A proline that follows directly on a glycine is the landmark of this binding site, a patch made mostly of strands and loops on a bacterial DUF4258 domain-containing protein. The binder is a nanobody, and both chains are numbered sequentially. All structures and outcomes here come from calculation, and none from experiment.

The target sequence is: MREVPNQIISLVKDHQVLFSAKARHQLDTGIFDSDDLIHSVLYGQVVKKERDEERAFHYKYTIIGPARSGITIYSCGKIVNLLEKAYFIITFHETR

The starting nanobody is: EVQLVESGGGLVQAGGSLRLSCVASGIVDGLNHMAWYRQPPGNERDWVATIYGDFTFYADSVKGRFTVSRDNAKNTLYLQMNSLEPEDTATYYCWDVRRKIWGQGTLVTVSS

In silico complex, binder last:
């Protein structure tokens, strides 16, 4: 099992997190809020690391981790560098 | 019909250890996604640890001291609790996440 990279942990702890439109909609209509997603990354484990097809030498991370309630979440995200670095959560869902 | 029965609770001095068991009856396909919760006296039930396939997750307050594991041959979930503190005093419940079934609980009391 792989630990979440320290860079991602630091970004998430510093609240430098962005959400895709799809992820934002899911947060607004579902049972998880942004703090649950942050918790799941902070205390999660990397299941898959794959090349980002849109940016050479960049990676997407699939992370499984617990919401604050203990319910486990799969999320997919990547580090982006707009004005500052942030962890960008693309999609997520509850594990089955 | 699935039922969960916890055992192994009791009175222990601070610094001590206990191993809790949760035996599942009526399960035919194993304990893939299970969790431990605890309810301190007068408080809400708090998440402690989760096992999902080969992944384990822990609440920050117990990380490094508690270990969740299972033995599918015995349909049993375990919680090894080391370096116990008075703040660990609670009724401990096992939870089958997929089936949404609670056990009845086992009381752990940690004295100073």
């Amino acid at each position: 099992m792989r630990e979440v990279p320290n860079q991602i942990i630091s970004l998430v702890k510093d609240h430098q997190v962005l959400f895709s439109a799809k992820a934002r909609h899911q947060l607004d209509t579902g049972i998880f809020d942004s703090d649950d997603l942050i918790h799941s990354v902070l205390y999660g484990q990397v299941v898959k690391k794959e090349r980002d097809e849109e940016r050479a030498f960049h990676y997407k991370y699939t992370i499984i981790g617990p919401a604050r309630s203990g319910i486990t979440i799969y999320s997919c995200g990547k580090i982006v560098n707009l004005l500052e670095k942030a962890y960008f959560i693309i999609t997520f869902h509850e594990t089955r | 019909e699935v039922q969960l029965v916890e055992s192994g609770g009791g009175l222990v001095q601070a610094g001590g250890s206990l191993r809790l068991s949760c035996v599942a009856s009526g399960i035919v396909d194993g304990l893939n996604h299970m969790a431990w919760y605890r309810q301190p006296p007068g408080n809400e039930r708090d998440w402690v640890a989760t096992i999902y396939g080969d992944f384990t997750f822990y609440a920050d307050s117990v990380k490094g001291r508690f270990t969740v594991s299972r033995d599918n041959a015995k349909n049993t979930l375990y919680l090894q609790m080391n370096s116990l503190e008075p703040e660990d005093t609670a009724t401990y419940y096992c939870w089958d996440v997929r089936r949404k079934i609670w056990g009845q609980g086992t009381l752990v009391t940690v004295s100073s």

In the starting model, the binder's framework residue W47 lies against that proline, the target's P66, while the binder's Y37 hydrogen-bonds to the backbone of the target's S69. From CDR2, Y52, F55 and F57 gather around the target's I64. Each trial makes one or more swaps in the running best, initially this design, and is compared with it. Swaps are carried forward only where stated.

What does T56S do in CDR2? It is computed to be neutral. Threonine and serine both hydrogen-bond to the target's Q45 through their own backbone, which probably explains why losing a methyl group matters so little.

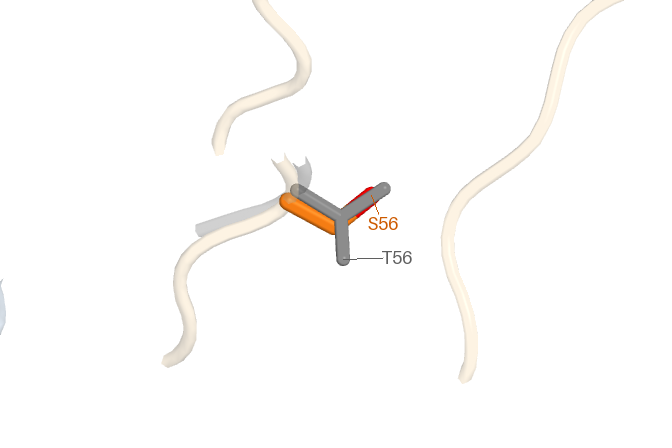
T56S, with no target residue near enough to draw; close-ups show the old side chain in gray, the new one in orange and target residues in blue. The close-ups each come from a single predicted structure, whose polar contacts are dashed; some don't hold up in repeat predictions, and the text doesn't count them.

How does Y52F/F57H fare, also in CDR2? The pair is expected to reduce affinity sharply. Y52 rests against the target's I64, Y74 and T95, and F57 covers its G44, Q45, I64, G65, P66 and T72. The variant cannot be placed reliably on the target. Removing a hydroxyl at 52 or introducing a smaller, more polar ring at 57 could be responsible.

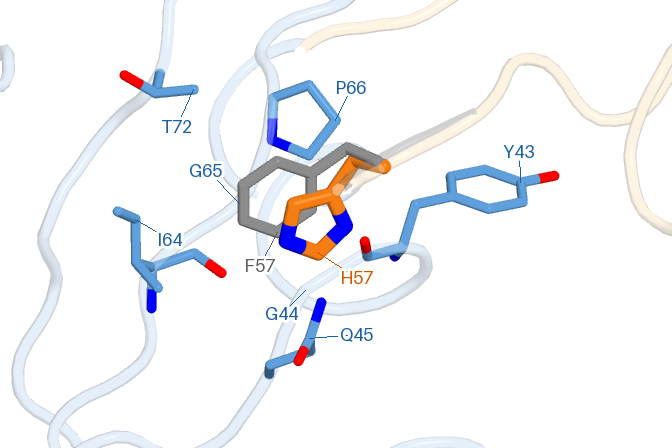
F57H, overlaid on the earlier pose, near the target's Q45, I64, G65 and P66.

What about F55N in CDR2 together with R98Q in CDR3? The combination is computed to be strongly unfavorable. F55 lies against the target's Q45, V47 and I64, whereas R98 only grazes its R96, and the variant has no dependable binding mode. A polar amide may be a poor partner for valine and isoleucine, but neither swap is tested alone.

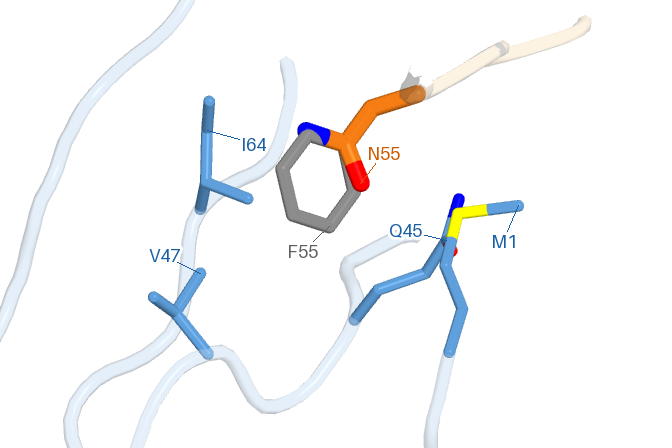
F55N, overlaid on the earlier pose, with the target's M1, Q45, V47 and I64.

How does position 56 respond to T56N? Predicted affinity hardly moves. Asparagine keeps the main-chain hydrogen bond to the target's Q45, an interaction that needs no particular side chain. The starting design remains the running best.

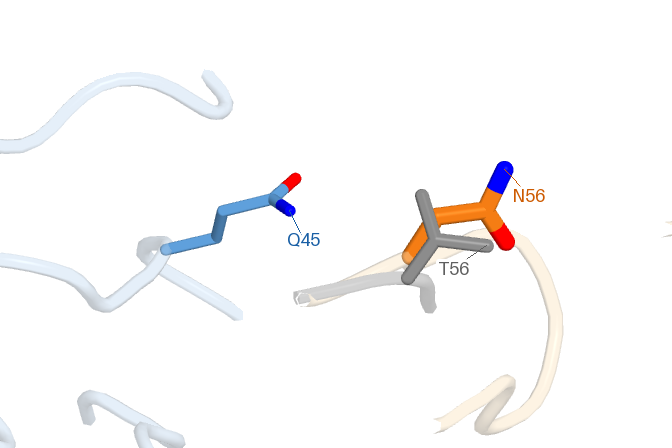
T56N beside the target's Q45.

What happens with V97H in CDR3? This swap is expected to enhance affinity greatly. Valine makes no lasting contact, but histidine leans against the target's I71 and hydrogen-bonds to its E94. A flat ring bearing polar nitrogens seems well matched to a spot where a greasy side chain neighbors a carboxylate. The binder's T50 also gains a hydrogen bond to the backbone of the target's G70. V97H joins the running best.

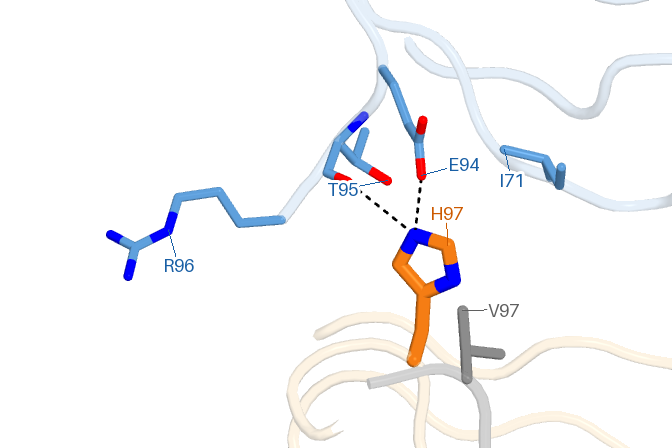
V97H with the target's I71, E94, T95 and R96.

And H97K at the same position? It is computed to make little difference. Lysine forms a salt bridge with the target's E94, replacing histidine's hydrogen bond and its contact with the target's I71. The trade appears roughly even, suggesting that a partner for the glutamate matters more than the ring itself. H97 stays.

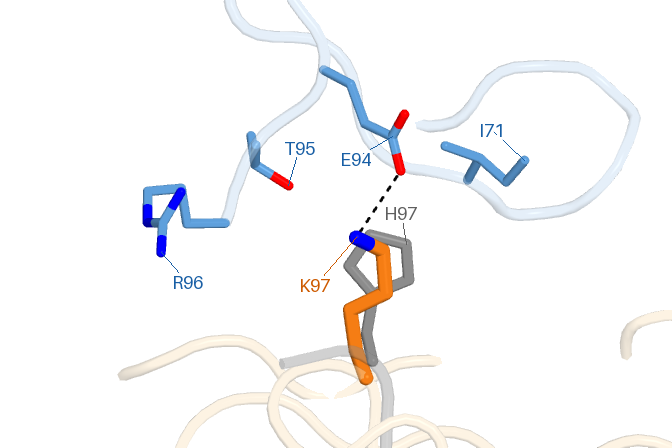
H97K with the target's I71, E94, T95 and R96.

What follows from F57L in CDR2? A large reduction in affinity is expected. Of the broad patch that phenylalanine covers, leucine retains only the target's G65, and the bond from the binder's T50 to the target's G70 disappears. Glycines leave backbone exposed, and a flat ring can probably lie across such a surface in a way that a branched chain cannot.

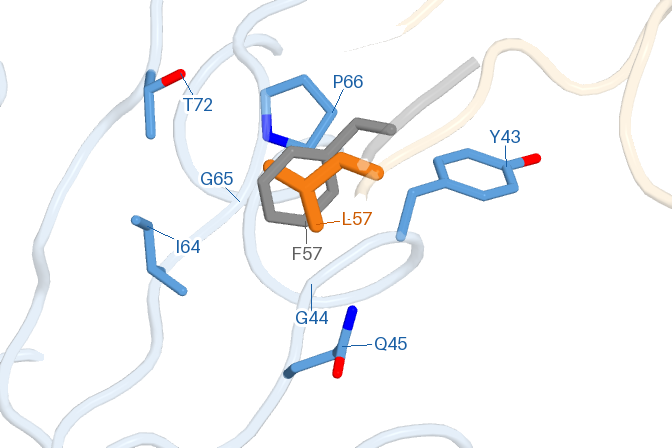
F57L with the target's G44, Q45, I64, G65, P66 and T72.

What is the effect of K100P in CDR3? It is computed to be highly unfavorable. Lysine only brushes the target's E94 at this stage, and proline has no persistent contact, so the contacts alone do not explain so large a change. Proline may distort the loop, or the loss of positive charge near the glutamate may matter.

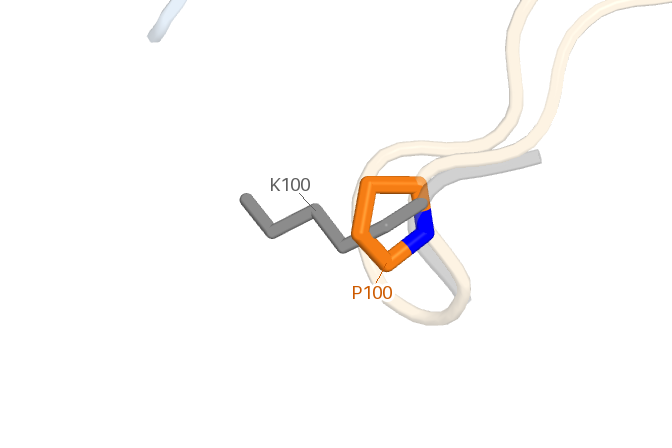
K100P, with the old binder overlaid on the new pose and no target residue near enough to draw.

How does F55L compare in CDR2? The swap is computed to be favorable. Leucine keeps phenylalanine's contacts with the target's V47 and I64 and gives up the one with its Q45. Since no contact is added, the gain is not readily explained, though a smaller aliphatic group may fit these nonpolar neighbors more comfortably. F55L is carried forward alongside V97H.

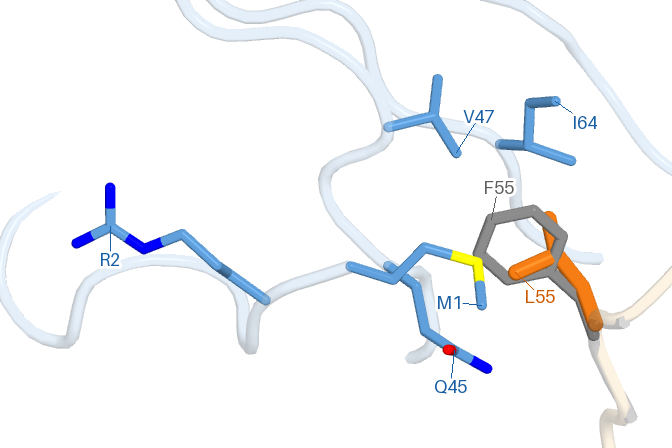
F55L with the target's Q45, V47 and I64.

Where does D54R/L55F lead? Together these CDR2 swaps are expected to reduce affinity. Neither aspartate nor arginine at 54 holds a contact with the target, while phenylalanine at 55 touches the target's Q45 again, along with V47 and I64. Undoing F55L could account for the decline, leaving the effect of the charge reversal unknown.

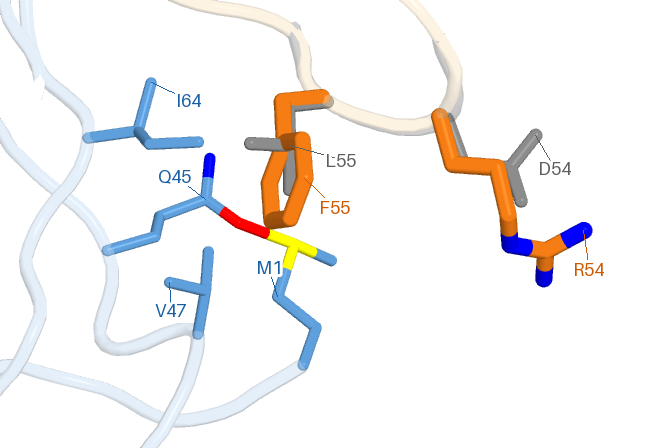
D54R/L55F, with the target's M1, Q45, V47 and I64.

What comes of H33N in CDR1 combined with R98F in CDR3? An enhancement of affinity is expected. Asparagine preserves histidine's hydrogen bond to the backbone of the target's R96, settles against that residue and adds a hydrogen bond to the target's T95. At 98, arginine has no stable contact in the running best, whereas phenylalanine lies against the target's R96. Aromatic rings pair well with arginine, and the swap also removes a like charge nearby. The credit cannot be divided, and both swaps enter the running best.

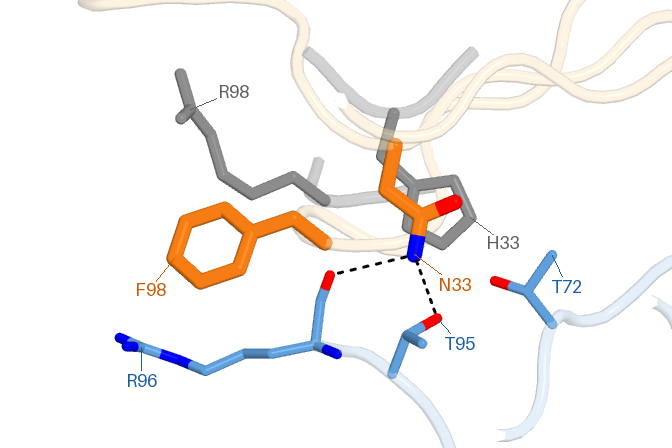
H33N/R98F with the target's T72, T95 and R96.

What does L55P do in CDR2? It is computed to be very unfavorable. Leucine, which now contacts just the target's I64, gives way to a proline that only skims the target's Q45. The nonpolar contact is lost, and proline's restricted backbone may also reshape the loop.

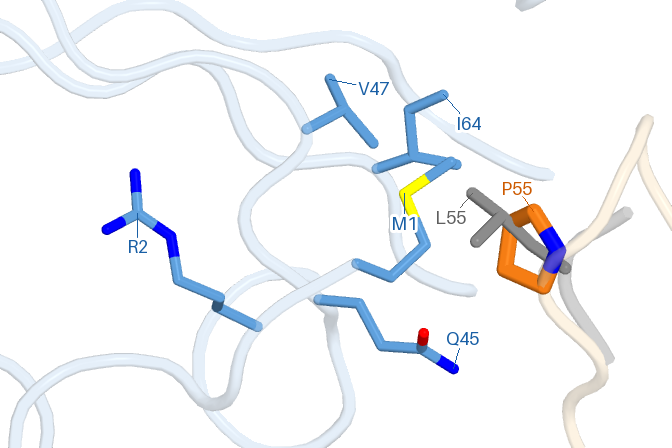
L55P with the target's Q45, V47 and I64.

What is the result of F57A? Affinity is expected to fall steeply. Phenylalanine spans the target's surface from G44 and Q45 across I64, G65 and P66 to T72, and with alanine no trustworthy complex emerges. A methyl group presumably leaves most of that surface uncovered, in keeping with the leucine result.

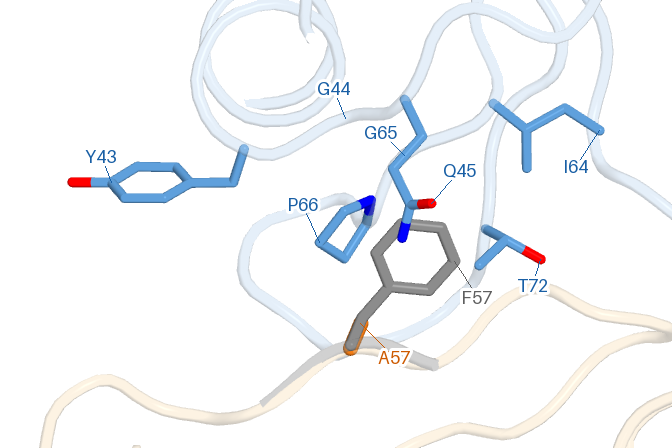
F57A, overlaid on the earlier pose, with the target's G44, Q45, I64, G65 and P66.

How does the design take T56H? The computed effect is negligible. The backbone hydrogen bond to the target's Q45 gives way to a glancing contact, so even that bond appears dispensable. T56 is retained.

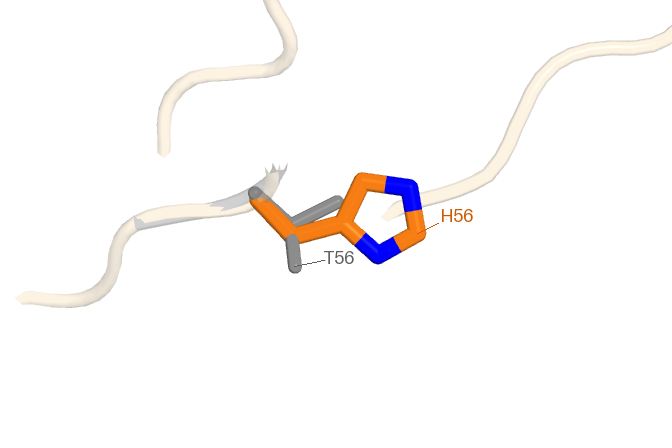
T56H, with no target residue near enough to draw.

What about F57I/F98W, in CDR2 and CDR3? This pair is computed to be markedly unfavorable. The original rings cover the target's patch around G65 and its R96, respectively, and the variant's position on the target is uncertain. Isoleucine may share leucine's shortcoming at 57, but a contribution from the bulkier tryptophan cannot be excluded.

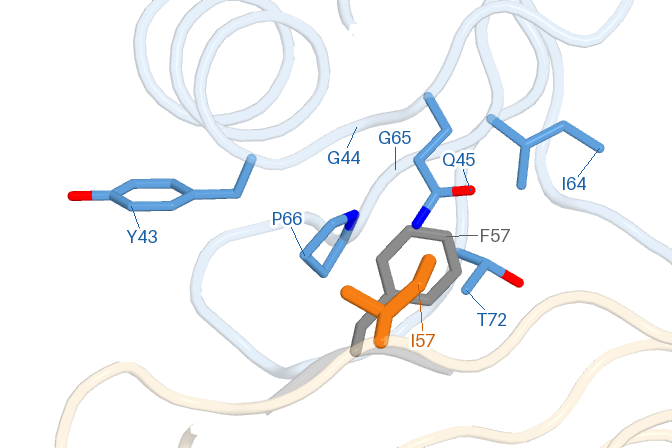
F57I with the target's Q45, I64, G65, P66 and T72.

What happens when L55F/H97V restores two starting residues? The reversal is expected to reduce affinity substantially. Beforehand, L55 touches the target's I64 and H97 engages its I71 and E94; afterward, the model finds no convincing arrangement. This agrees with the separate gains from F55L and V97H, and suggests that N33 and F98 cannot make up for losing both.

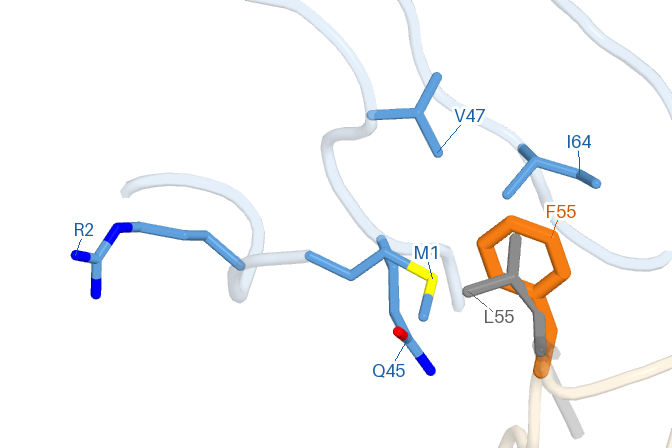
L55F with the target's Q45, V47 and I64.

How do the aromatic swaps F57Y/F98W fare? They are computed to be strongly unfavorable. With no reliable pose for the variant, the fate of the contacts with the target's G65 patch and R96 cannot be followed. Tyrosine's hydroxyl might crowd a close fit, or tryptophan might be too large. Since F98W is never tried alone, the cause stays open.

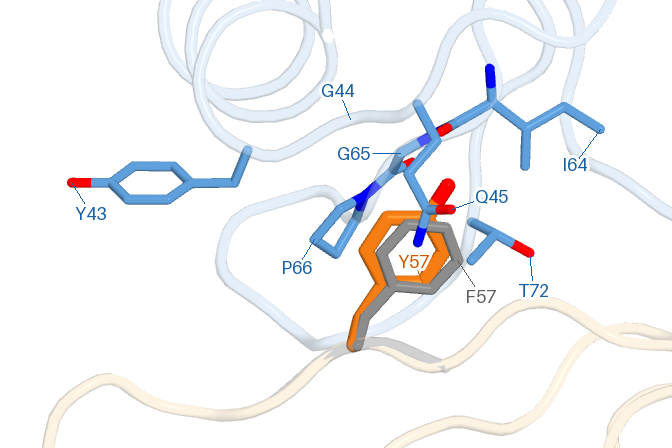
F57Y, overlaid on the earlier pose, with the target's G44, Q45, I64, G65 and P66.

What does L55D bring? A large loss of affinity is expected. Leucine sits against the target's I64, and the aspartate variant has no well-defined placement. Shielding a carboxylate from water beside a hydrocarbon side chain is generally costly, which is a plausible reason here.

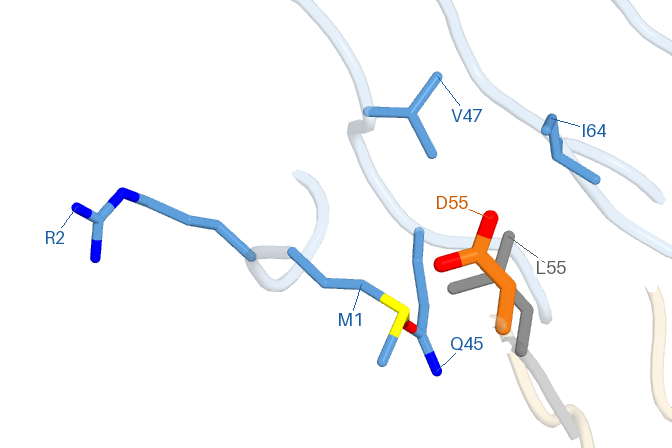
L55D with the target's Q45, V47 and I64.

And what of F98E in CDR3? Affinity is expected to stay about level. Glutamate replaces the ring's contact with the target's R96 by a salt bridge to the same residue. The arginine seems to accept an aromatic face or an opposite charge about equally, and F98 stays.

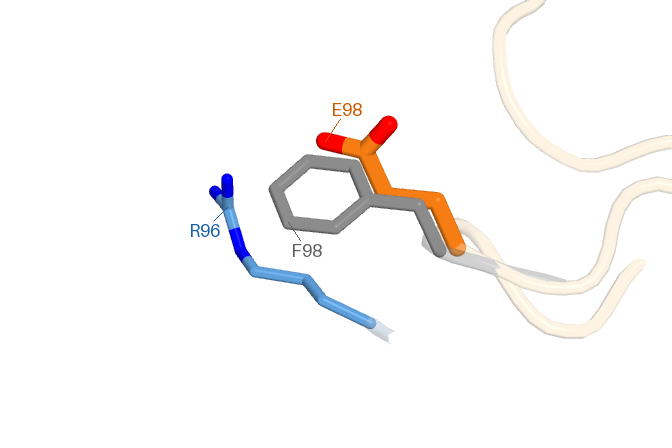
F98E beside the target's R96.

The best design overall carries H33N/F55L/V97H/R98F. It is expected to have much higher affinity than the start, and its interface is predicted with confidence. In this model, the binder's K100 also forms a salt bridge with the target's E94.

Its sequence is: EVQLVESGGGLVQAGGSLRLSCVASGIVDGLNNMAWYRQPPGNERDWVATIYGDLTFYADSVKGRFTVSRDNAKNTLYLQMNSLEPEDTATYYCWDHFRKIWGQGTLVTVSS

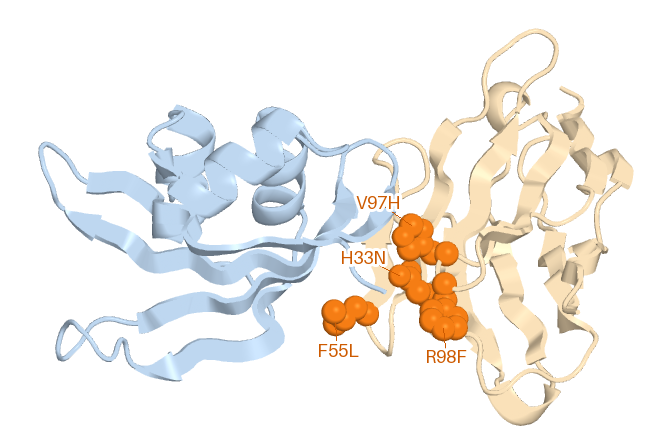
The final complex, with the target in pale blue, the binder in pale orange and the side chains that differ from the start as orange spheres.

For this target, the predictions favor a binder that covers the largely nonpolar patch around I64, G65 and P66 while also engaging the stretch from E94 to R96. Phenylalanine at binder position 57 anchors the patch: leucine and alanine are strongly disfavored there, as is every double swap that removes the ring or alters it. At 55, leucine is preferred to phenylalanine beside the target's I64, and proline and aspartate are best avoided. The binder's Y37, W47, T50 and Y52 supply further contacts, though none is varied alone. Position 56 tolerates serine, asparagine and histidine as well as threonine.

On the charged side, the predictions favor histidine or lysine over valine at binder position 97, as a partner for the target's E94, and lysine over proline at 100. Near the target's T95 and R96, they favor asparagine at 33 combined with phenylalanine or glutamate at 98. Tryptophan at 98 is unresolved, because it appears only in designs that also lose F57.